# Mutational analysis of a nanobody designed against a bacterial PAS domain protein

The starting design was a nanobody (VHH) of 119 residues, directed against a bacterial PAS domain-containing protein, on which it had no well-defined predicted position. All structures and effects on binding described here are computed estimates, presumably reasonable, and none was measured.

Target sequence: MLQQEVEVILMRQLASYLAMPIFVVDPSGNLLFYNEPAEALLGRPFDEAGEMPMAEWAIAFSPSDEEDRPLPPEALPLVNALRRRRPAHRTIRITGLDGISRRIETMAFPLVGQGGRLLGVAAIFWDLDSR

Starting nanobody: DVQLVESGGGLVQAGGSLRLSCAASGFTLSDYILYWGRQAPGKGREWVSGINPKTDSTAYASSVKGRFTISRDNAKNTLYLQMNNLKPEDTALYYCAKKEYGKGASIYWGQGTQVTVSS

The predicted pose of the binder on its target:
Amino acid sequence: MLQQEVEVILMRQLASYLAMPIFVVDPSGNLLFYNEPAEALLGRPFDEAGEMPMAEWAIAFSPSDEEDRPLPPEALPLVNALRRRRPAHRTIRITGLDGISRRIETMAFPLVGQGGRLLGVAAIFWDLDSR
Amino acid sequence: DVQLVESGGGLVQAGGSLRLSCAASGFTLSDYILYWGRQAPGKGREWVSGINPKTDSTAYASSVKGRFTISRDNAKNTLYLQMNNLKPEDTALYYCAKKEYGKGASIYWGQGTQVTVSS
Repeated sequence: MLQQEVEVILMRQLASYLAMPIFVVDPSGNLLFYNEPAEALLGRPFDEAGEMPMAEWAIAFSPSDEEDRPLPPEALPLVNALRRRRPAHRTIRITGLDGISRRIETMAFPLVGQGGRLLGVAAIFWDLDSR
Repeated sequence: DVQLVESGGGLVQAGGSLRLSCAASGFTLSDYILYWGRQAPGKGREWVSGINPKTDSTAYASSVKGRFTISRDNAKNTLYLQMNNLKPEDTALYYCAKKEYGKGASIYWGQGTQVTVSS
């Protein structure tokens, strides 16, 4: 079973009520959860995808820049925020587990607990493709 | 019956090269995220490299980046790991794996092939 700080538990509860896609990782970059709106963009319910180490989700969702050039994990806003402990944002393309490519805007920010302890990073993202 | 059977391991001198193969049966490679892992004696299993076969997105552990190349041959239903400039610290039992998506998502591991790099 996952051991989580109160702050992460509260973030998970908040994410369950928001209409905004949210993706949360721990300090090591392991995917802890993503909410129902995120499932629509990532192509599979979280209960079916499960928790993933960073190496896995960084290729599972196949991130690329807006010119479809592959992005390494370190170029991702979420990984940038983990390393720098500061918010990061970027427009990227992802291909969900359903095989559908989507252009998204991503805003990632660190989750910081008592004493400045890094608890993880949350990424909020949304589909930029009109229609 | 899903199987992953690794081969191509052996004894090699430092600086040498090996190509590992992972023959898959019972499923189509291109439907799953695939990766290589390794386990050195007395250590836990370490992720080495992965590939998303739908998009050809690849990733490597920092310790092997620039030296190892993951690839696949869909016609042969086979995953490969080309290992160049091998070092003694690359000595390990190497496994291929597939990520299974669904309720209780899990990882299916092969049996492993031994790589030993002498100094």

Residues are numbered sequentially along each chain, without an antibody numbering scheme. All mutations were in the nanobody, and each step was built on and compared with the running best, initially the starting design.

Step 1. Ile33→Asp + Asn52→Ala + Ser57→Val + Tyr101→Trp reduced predicted binding. The mutations reached all three binding loops, adding a charge to CDR1, removing two polar groups from CDR2 and enlarging an aromatic ring in CDR3. Neither design could be placed reliably on the target, so no contact could be blamed.

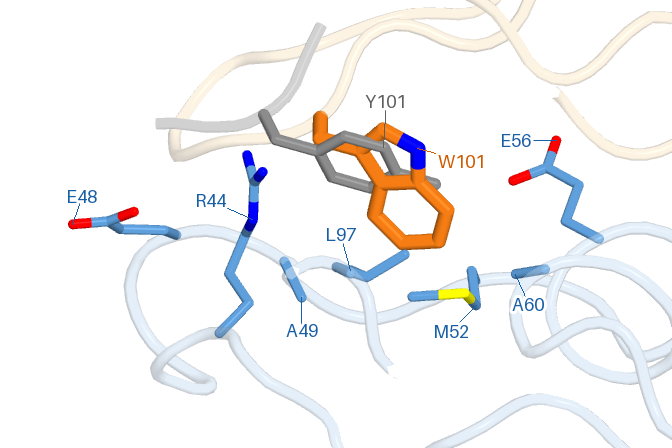
Tyr101→Trp near target Arg44, Glu56 and Leu97, with the old side chain in gray, the new one in orange and target residues in blue. In every panel, a dashed line is a polar contact in that particular model; a bond that most other predictions lack is treated as absent in the text.

Step 2. With Ile33→Leu + Ile51→Arg + Thr55→Val + Thr58→Ser, the nanobody ranked worse than the starting design. The most drastic change in chemistry was at position 51 of CDR2, where a hydrophobic side chain became long and positively charged. The binding position remained uncertain, leaving the decline unexplained.

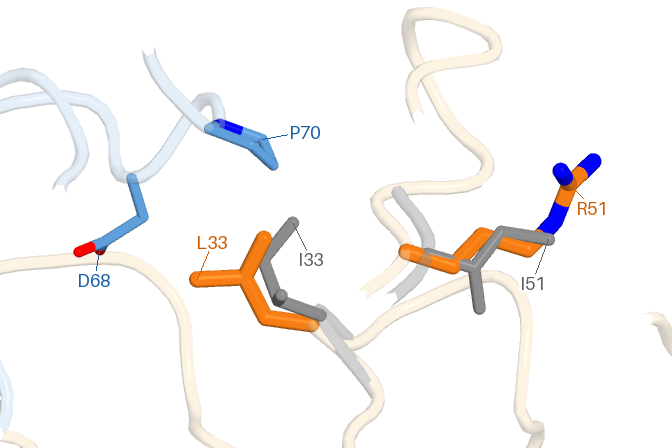
Ile33→Leu and Ile51→Arg in superposed designs, with target Asp68 and Pro70.

Step 3. Ile51→Val + Asn52→Met + Lys54→Ala + Ala59→Val was predicted to impair binding. This set made CDR2 more hydrophobic by removing an amide and a positive charge. The less polar loop did not give the nanobody a defined site, and the starting design was retained.

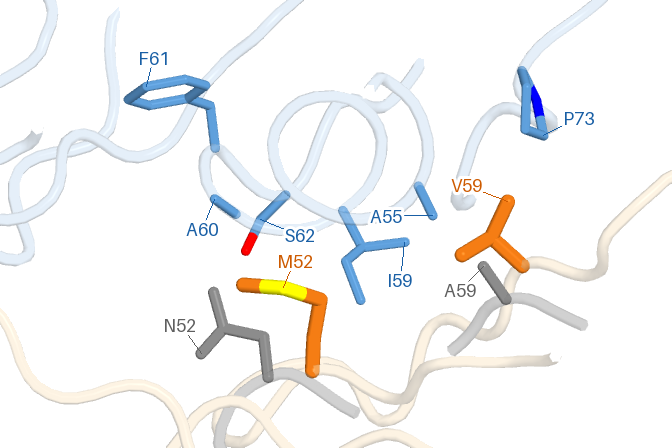
Asn52→Met and Ala59→Val beside target Ala55, Ile59, Ala60 and Ser62.

Step 4. Ser57→Ile improved predicted binding and became the running best. The nanobody now took up a defined position, with Ile57 of CDR2 resting against target Pro70 and Pro72. Proline rings offer a nonpolar surface that isoleucine can cover more fully than a small, polar serine, which probably helped to settle the loop in this arrangement.

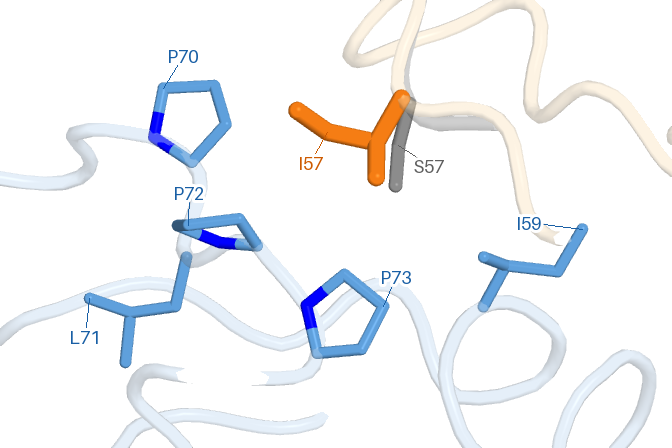
Ser57→Ile in superposed designs, with target Ile59, Pro70, Pro72 and Pro73.

Step 5. After Ile33→Leu + Tyr35→Ser + Lys54→Leu + Tyr101→Ile, the modelled interaction became much weaker. In the running best, Ile33 lay against target Ile59 and Ala60, and Tyr35 against target Glu56. Nanobody Tyr101 hydrogen-bonded to that same glutamate and touched target Leu97, whereas Lys54 had no stable partner. The variant lost its defined position, plausibly because three contacting side chains, two of them aromatic, were replaced at once.

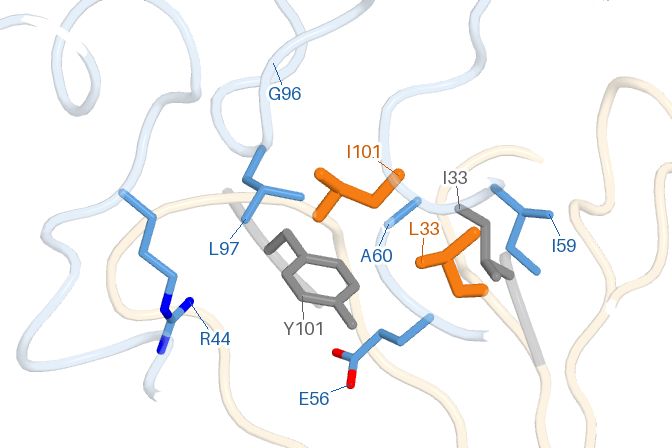
Tyr101→Ile and Ile33→Leu in superposed designs, with target Glu56, Ile59, Ala60 and Leu97.

Step 6. Lys54→His + Glu100→Asn + Tyr101→Phe ranked worse than the running best. Of the three original residues, only Tyr101 had consistently engaged the target, and phenylalanine lacks its hydroxyl for hydrogen bonding to target Glu56. That loss may have mattered, but the variant could not be placed with confidence and the three effects were inseparable.

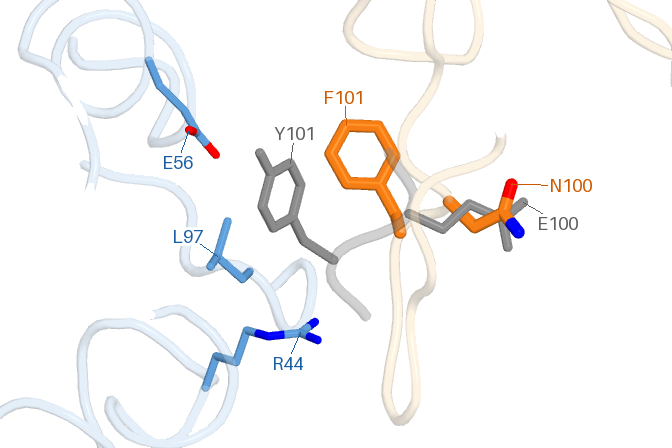
Tyr101→Phe and Glu100→Asn in superposed designs, with target Arg44, Glu56 and Leu97.

Step 7. Tyr101→Phe alone greatly reduced predicted binding. Removing just the hydroxyl left the nanobody without a reliable position, although the ring that had met target Leu97 was preserved. The hydrogen bond to target Glu56 therefore appeared important to the particular arrangement adopted by this running best.

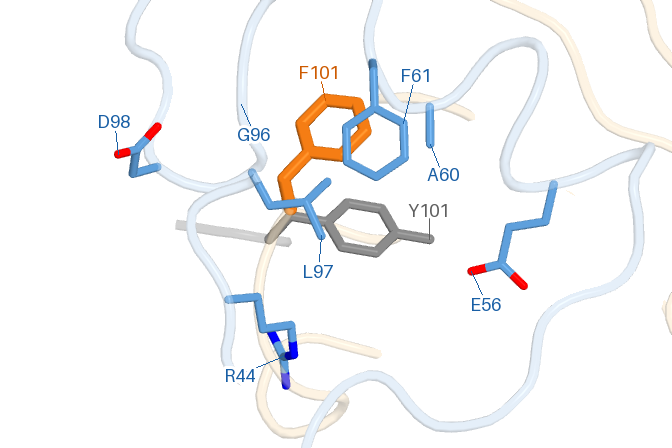
Tyr101→Phe in superposed designs, among target Arg44, Glu56, Ala60 and Leu97.

Step 8. Glu100→Asp + Tyr101→Phe + Gly102→Glu weakened the modelled interaction. Besides removing the same hydroxyl, the set put a charged side chain on a flexible CDR3 glycine that had only grazed target Arg44. Glutamate can in principle pair with arginine, but no dependable structure emerged to support such a pairing.

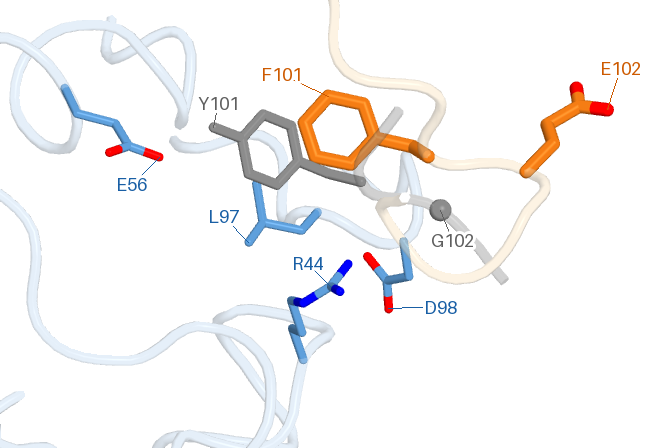
Tyr101→Phe and Gly102→Glu in superposed designs, with target Arg44, Glu56, Leu97 and Asp98.

Step 9. With Lys54→His alone, the design ranked far worse. The lysine had made no lasting contact with the target, yet exchanging it for a shorter, mostly neutral ring left the binding position unresolved. The contacts did not explain this large effect.

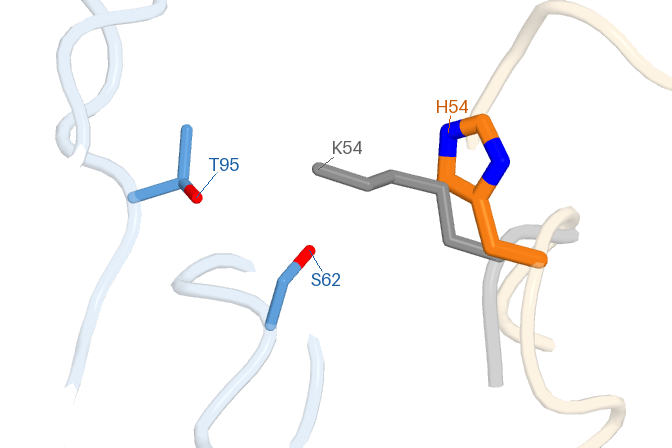
Lys54→His in superposed designs, near target Ser62 and Thr95.

Step 10. Thr58→Ile was predicted to impair binding severely. This CDR2 threonine had only brushed target Ile59 and Pro73, and the isoleucine variant had no settled position. Such marginal contacts hardly accounted for the loss, although an effect on the shape of the loop was possible.

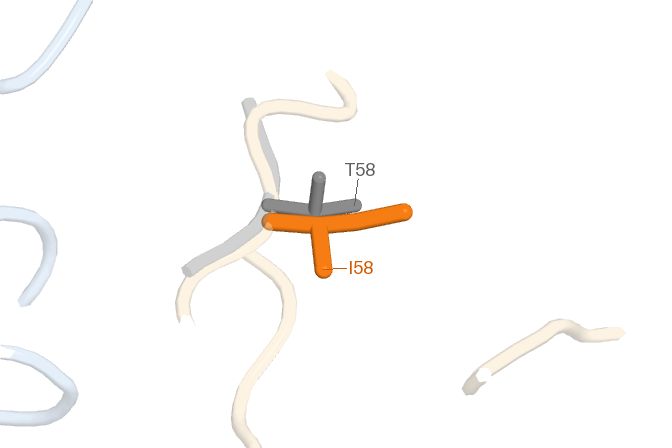
Thr58→Ile, with no target residue close enough to be drawn.

Step 11. Ile33→Phe + Asn52→Leu + Lys54→Gln + Tyr101→Arg made the modelled interaction much weaker. Nanobody Asn52 had hydrogen-bonded to target Ser62 and to the backbone of target Ile59, which a leucine side chain cannot do. The set also enlarged the residue facing target Ile59 and Ala60 and replaced the tyrosine bonded to target Glu56. Any of these changes might have cost the variant its defined position.

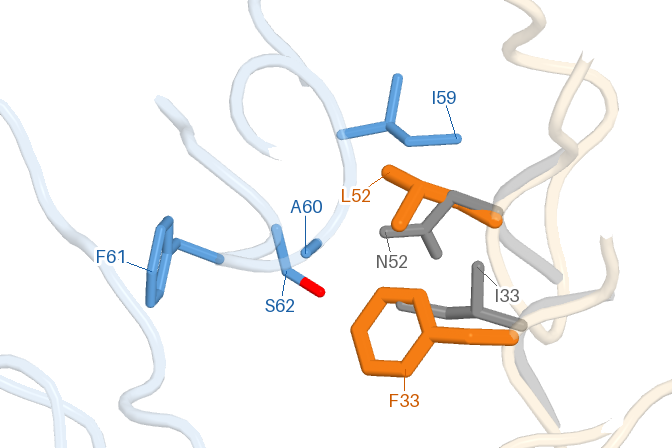
Ile33→Phe and Asn52→Leu in superposed designs, with target Ile59, Ala60, Phe61 and Ser62.

Step 12. Ile57→Asp reduced predicted binding. The isoleucine had covered target Pro70 and Pro72, whereas the aspartate variant could not be reliably located. A charged, strongly hydrated carboxylate was probably a poor partner for the proline rings, and the design from step 4 remained the running best.

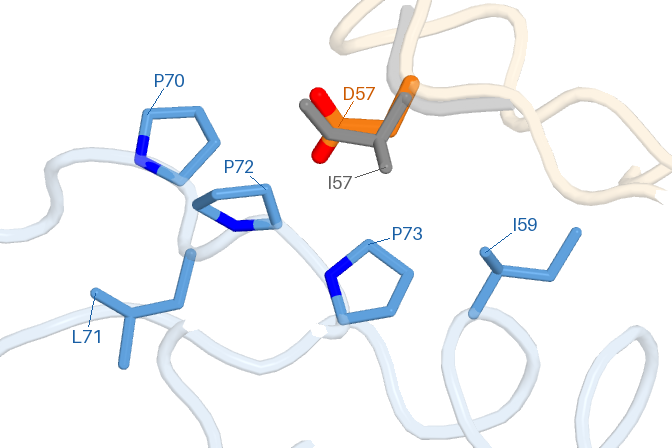
Ile57→Asp in superposed designs, with target Ile59, Pro70, Pro72 and Pro73.

Step 13. Lys54→His + Ile57→Asn + Tyr101→Phe + Ile107→Asn greatly improved predicted binding, and all four mutations were carried forward. The nanobody shifted on the target. Its Phe101 lacked the hydrogen bond to target Glu56 but now lay against target Arg44 and Ala49 as well as Leu97. His54 reached target Gly99, Asn57 kept the contact with target Pro70 but not Pro72, and Asn107 lightly touched target Glu56.

Unmutated residues also changed partners. Nanobody Asn52 gained a hydrogen bond to the backbone of target Ala60, while Thr55 bonded to target Ser62 and met target Thr95. In exchange, nanobody Ile33 left target Ile59, Trp47 left target Pro53, and Lys65 lost its salt bridge with target Glu74. Since His54 and Phe101 had been unfavorable singly and in step 6, their fit probably depended on the shifted arrangement, perhaps enabled by Asn57, Asn107 or both. No single mutation could be credited.

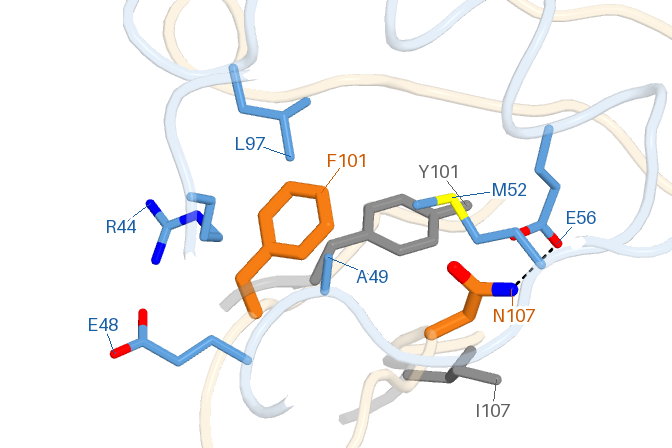
Tyr101→Phe and Ile107→Asn in superposed designs, with target Arg44, Ala49, Glu56 and Leu97.

Step 14. With Leu34→Met + Asp56→Gly + Glu100→Asn, the modelled interaction became stronger, giving a new running best. None of these positions held a stable target contact before or after, but nanobody Tyr35, next to the new methionine, gained one with target Ile59. The benefit was presumably indirect, arising from small loop adjustments or from the removal of two negative charges from a binder facing an acidic site.

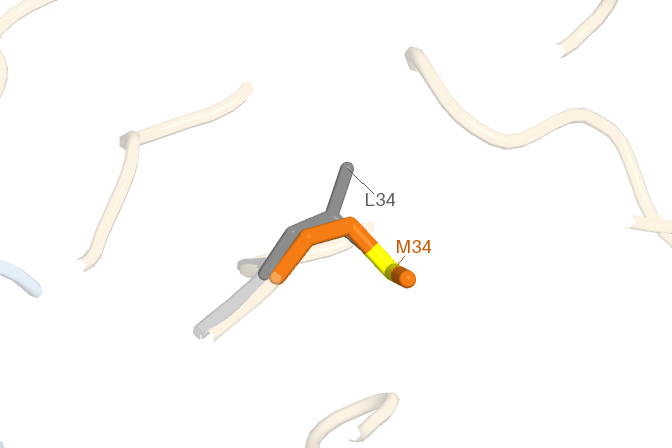
Leu34→Met, with no target residue near enough to be shown.

Step 15. Asn57→Thr + Thr58→Ala + Phe101→Tyr ranked far worse than the running best. Thr57 only skimmed target Ser62 and Pro70, where asparagine had sat against the proline, and Ala58 lost a faint contact with target Ile59. Tyr101 kept target Arg44 and Ala49 but exchanged Leu97 for Glu48, and nanobody Tyr35 parted from target Ile59. New hydrogen bonds ran from nanobody His54 and Lys99 to the backbones of target Leu97 and Ala49, respectively. These apparently did not compensate for the lost nonpolar contacts.

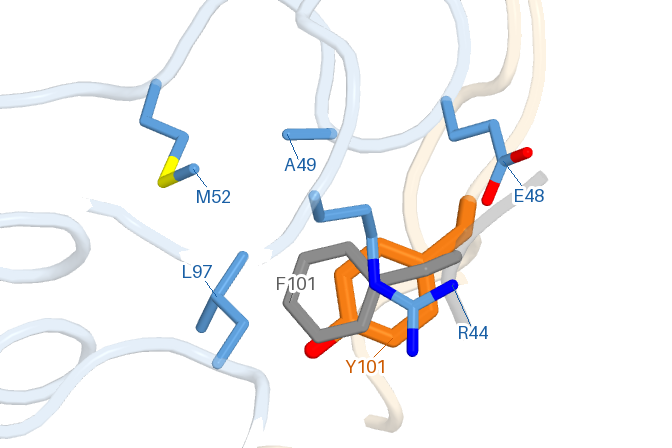
Phe101→Tyr among target Arg44, Glu48, Ala49, Met52 and Leu97.

Step 16. Ile51→Trp + His54→Gln + Phe101→Tyr sharply reduced predicted binding. The set put a bulky ring where Ile51 had scarcely reached target Ile59, replaced the histidine lying on target Gly99, and added a hydroxyl to the ring beside target Arg44, Ala49 and Leu97. No trustworthy placement resulted. The tyrosine shared with step 15 may have suited the shifted interface poorly, but it was never tested alone in that setting.

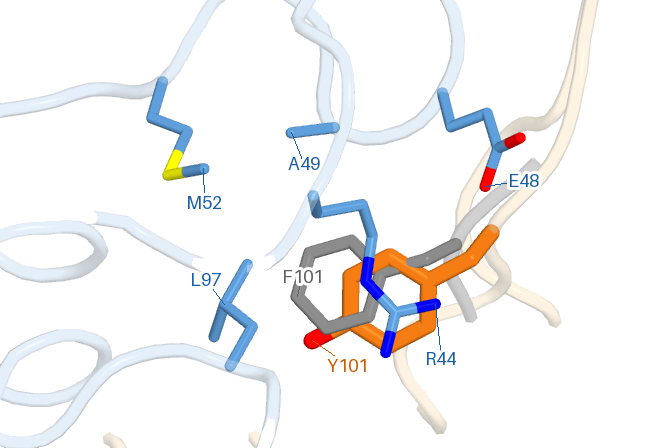
Phe101→Tyr, shown with target Arg44, Glu48, Ala49, Met52 and Leu97.

Step 17. Tyr35→His + Asn52→Val + Asn57→Gly + Phe101→Leu was predicted to impair binding greatly. A valine side chain could not reproduce the hydrogen bonds from Asn52 to target Ile59, Ala60 and Ser62. The other mutations shrank side chains that had covered target Glu56 and Ile59 (Tyr35), Pro70 (Asn57), and Arg44, Ala49 and Leu97 (Phe101). The variant had no clear position, probably because so much of the interface was disturbed together.

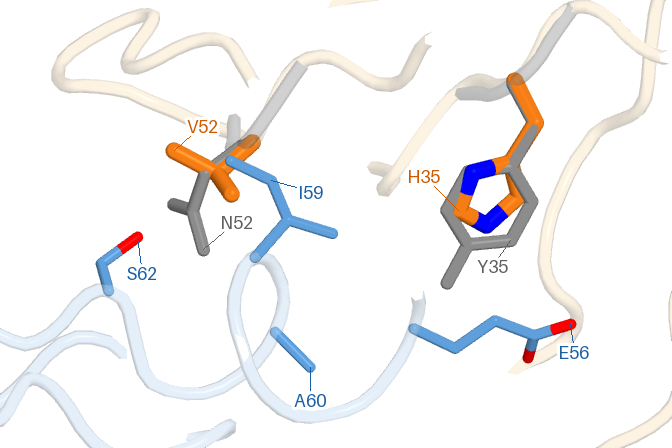
Asn52→Val and Tyr35→His in superposed designs, with target Glu56, Ile59, Ala60 and Ser62.

The best design overall was that of step 14, which differed from the start by Leu34→Met + Lys54→His + Asp56→Gly + Ser57→Asn + Glu100→Asn + Tyr101→Phe + Ile107→Asn. It ranked far better than the starting nanobody, and its interface was predicted with moderate confidence.

Final nanobody: DVQLVESGGGLVQAGGSLRLSCAASGFTLSDYIMYWGRQAPGKGREWVSGINPHTGNTAYASSVKGRFTISRDNAKNTLYLQMNNLKPEDTALYYCAKKNFGKGASNYWGQGTQVTVSS

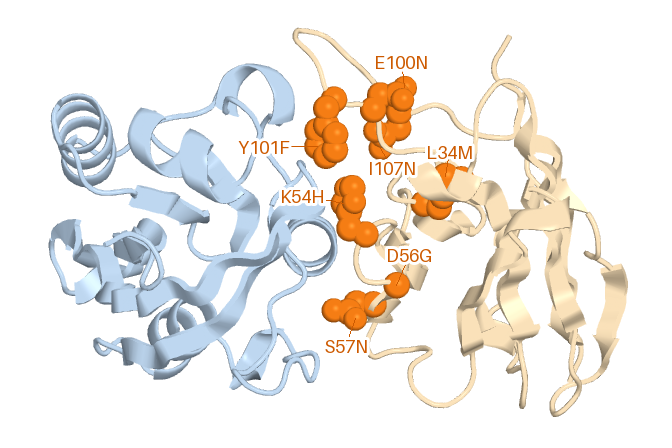
The whole final complex, with the target in pale blue, the nanobody in pale orange and side chains that differ from the start as orange spheres.

Against this target, the predictions favored a binder that covered the helical residues Ala55, Glu56, Ile59 and Ala60 with nonpolar and aromatic side chains. Nanobody Ile33 met target Ala60, Tyr35 met target Glu56 and Ile59, framework Trp47 met target Ala55, and Ala59 met target Ile59. Alongside these, the preferred CDR2 carried compact, polar side chains. Its Asn52 hydrogen-bonded to target Ser62 and the backbone of Ile59 and Ala60, and its Thr55 bonded to target Ser62 while touching Thr95. Nanobody His54 and Asn57 rested on target Gly99 and Pro70, respectively.

In CDR3, the favored arrangement placed a nonpolar aromatic ring at position 101, against target Arg44, Ala49 and Leu97. Positive charges flanked it, with nanobody Lys99 and Lys103 forming salt bridges to target Glu56 and Asp47, although neither lysine was varied. Nanobody Gly102 added a backbone-to-backbone hydrogen bond with target Glu48.

The predictions disfavored aspartate at nanobody position 57 and isoleucine at 58, each tested alone before the interface shifted. Nonpolar replacements of Asn52 and smaller residues at 35 also appeared best avoided, though that evidence came only from combined mutations. Preferences at 54 and 101 depended on context: histidine and phenylalanine each impaired predicted binding in the earlier arrangement, yet both belonged to the combination that ranked best.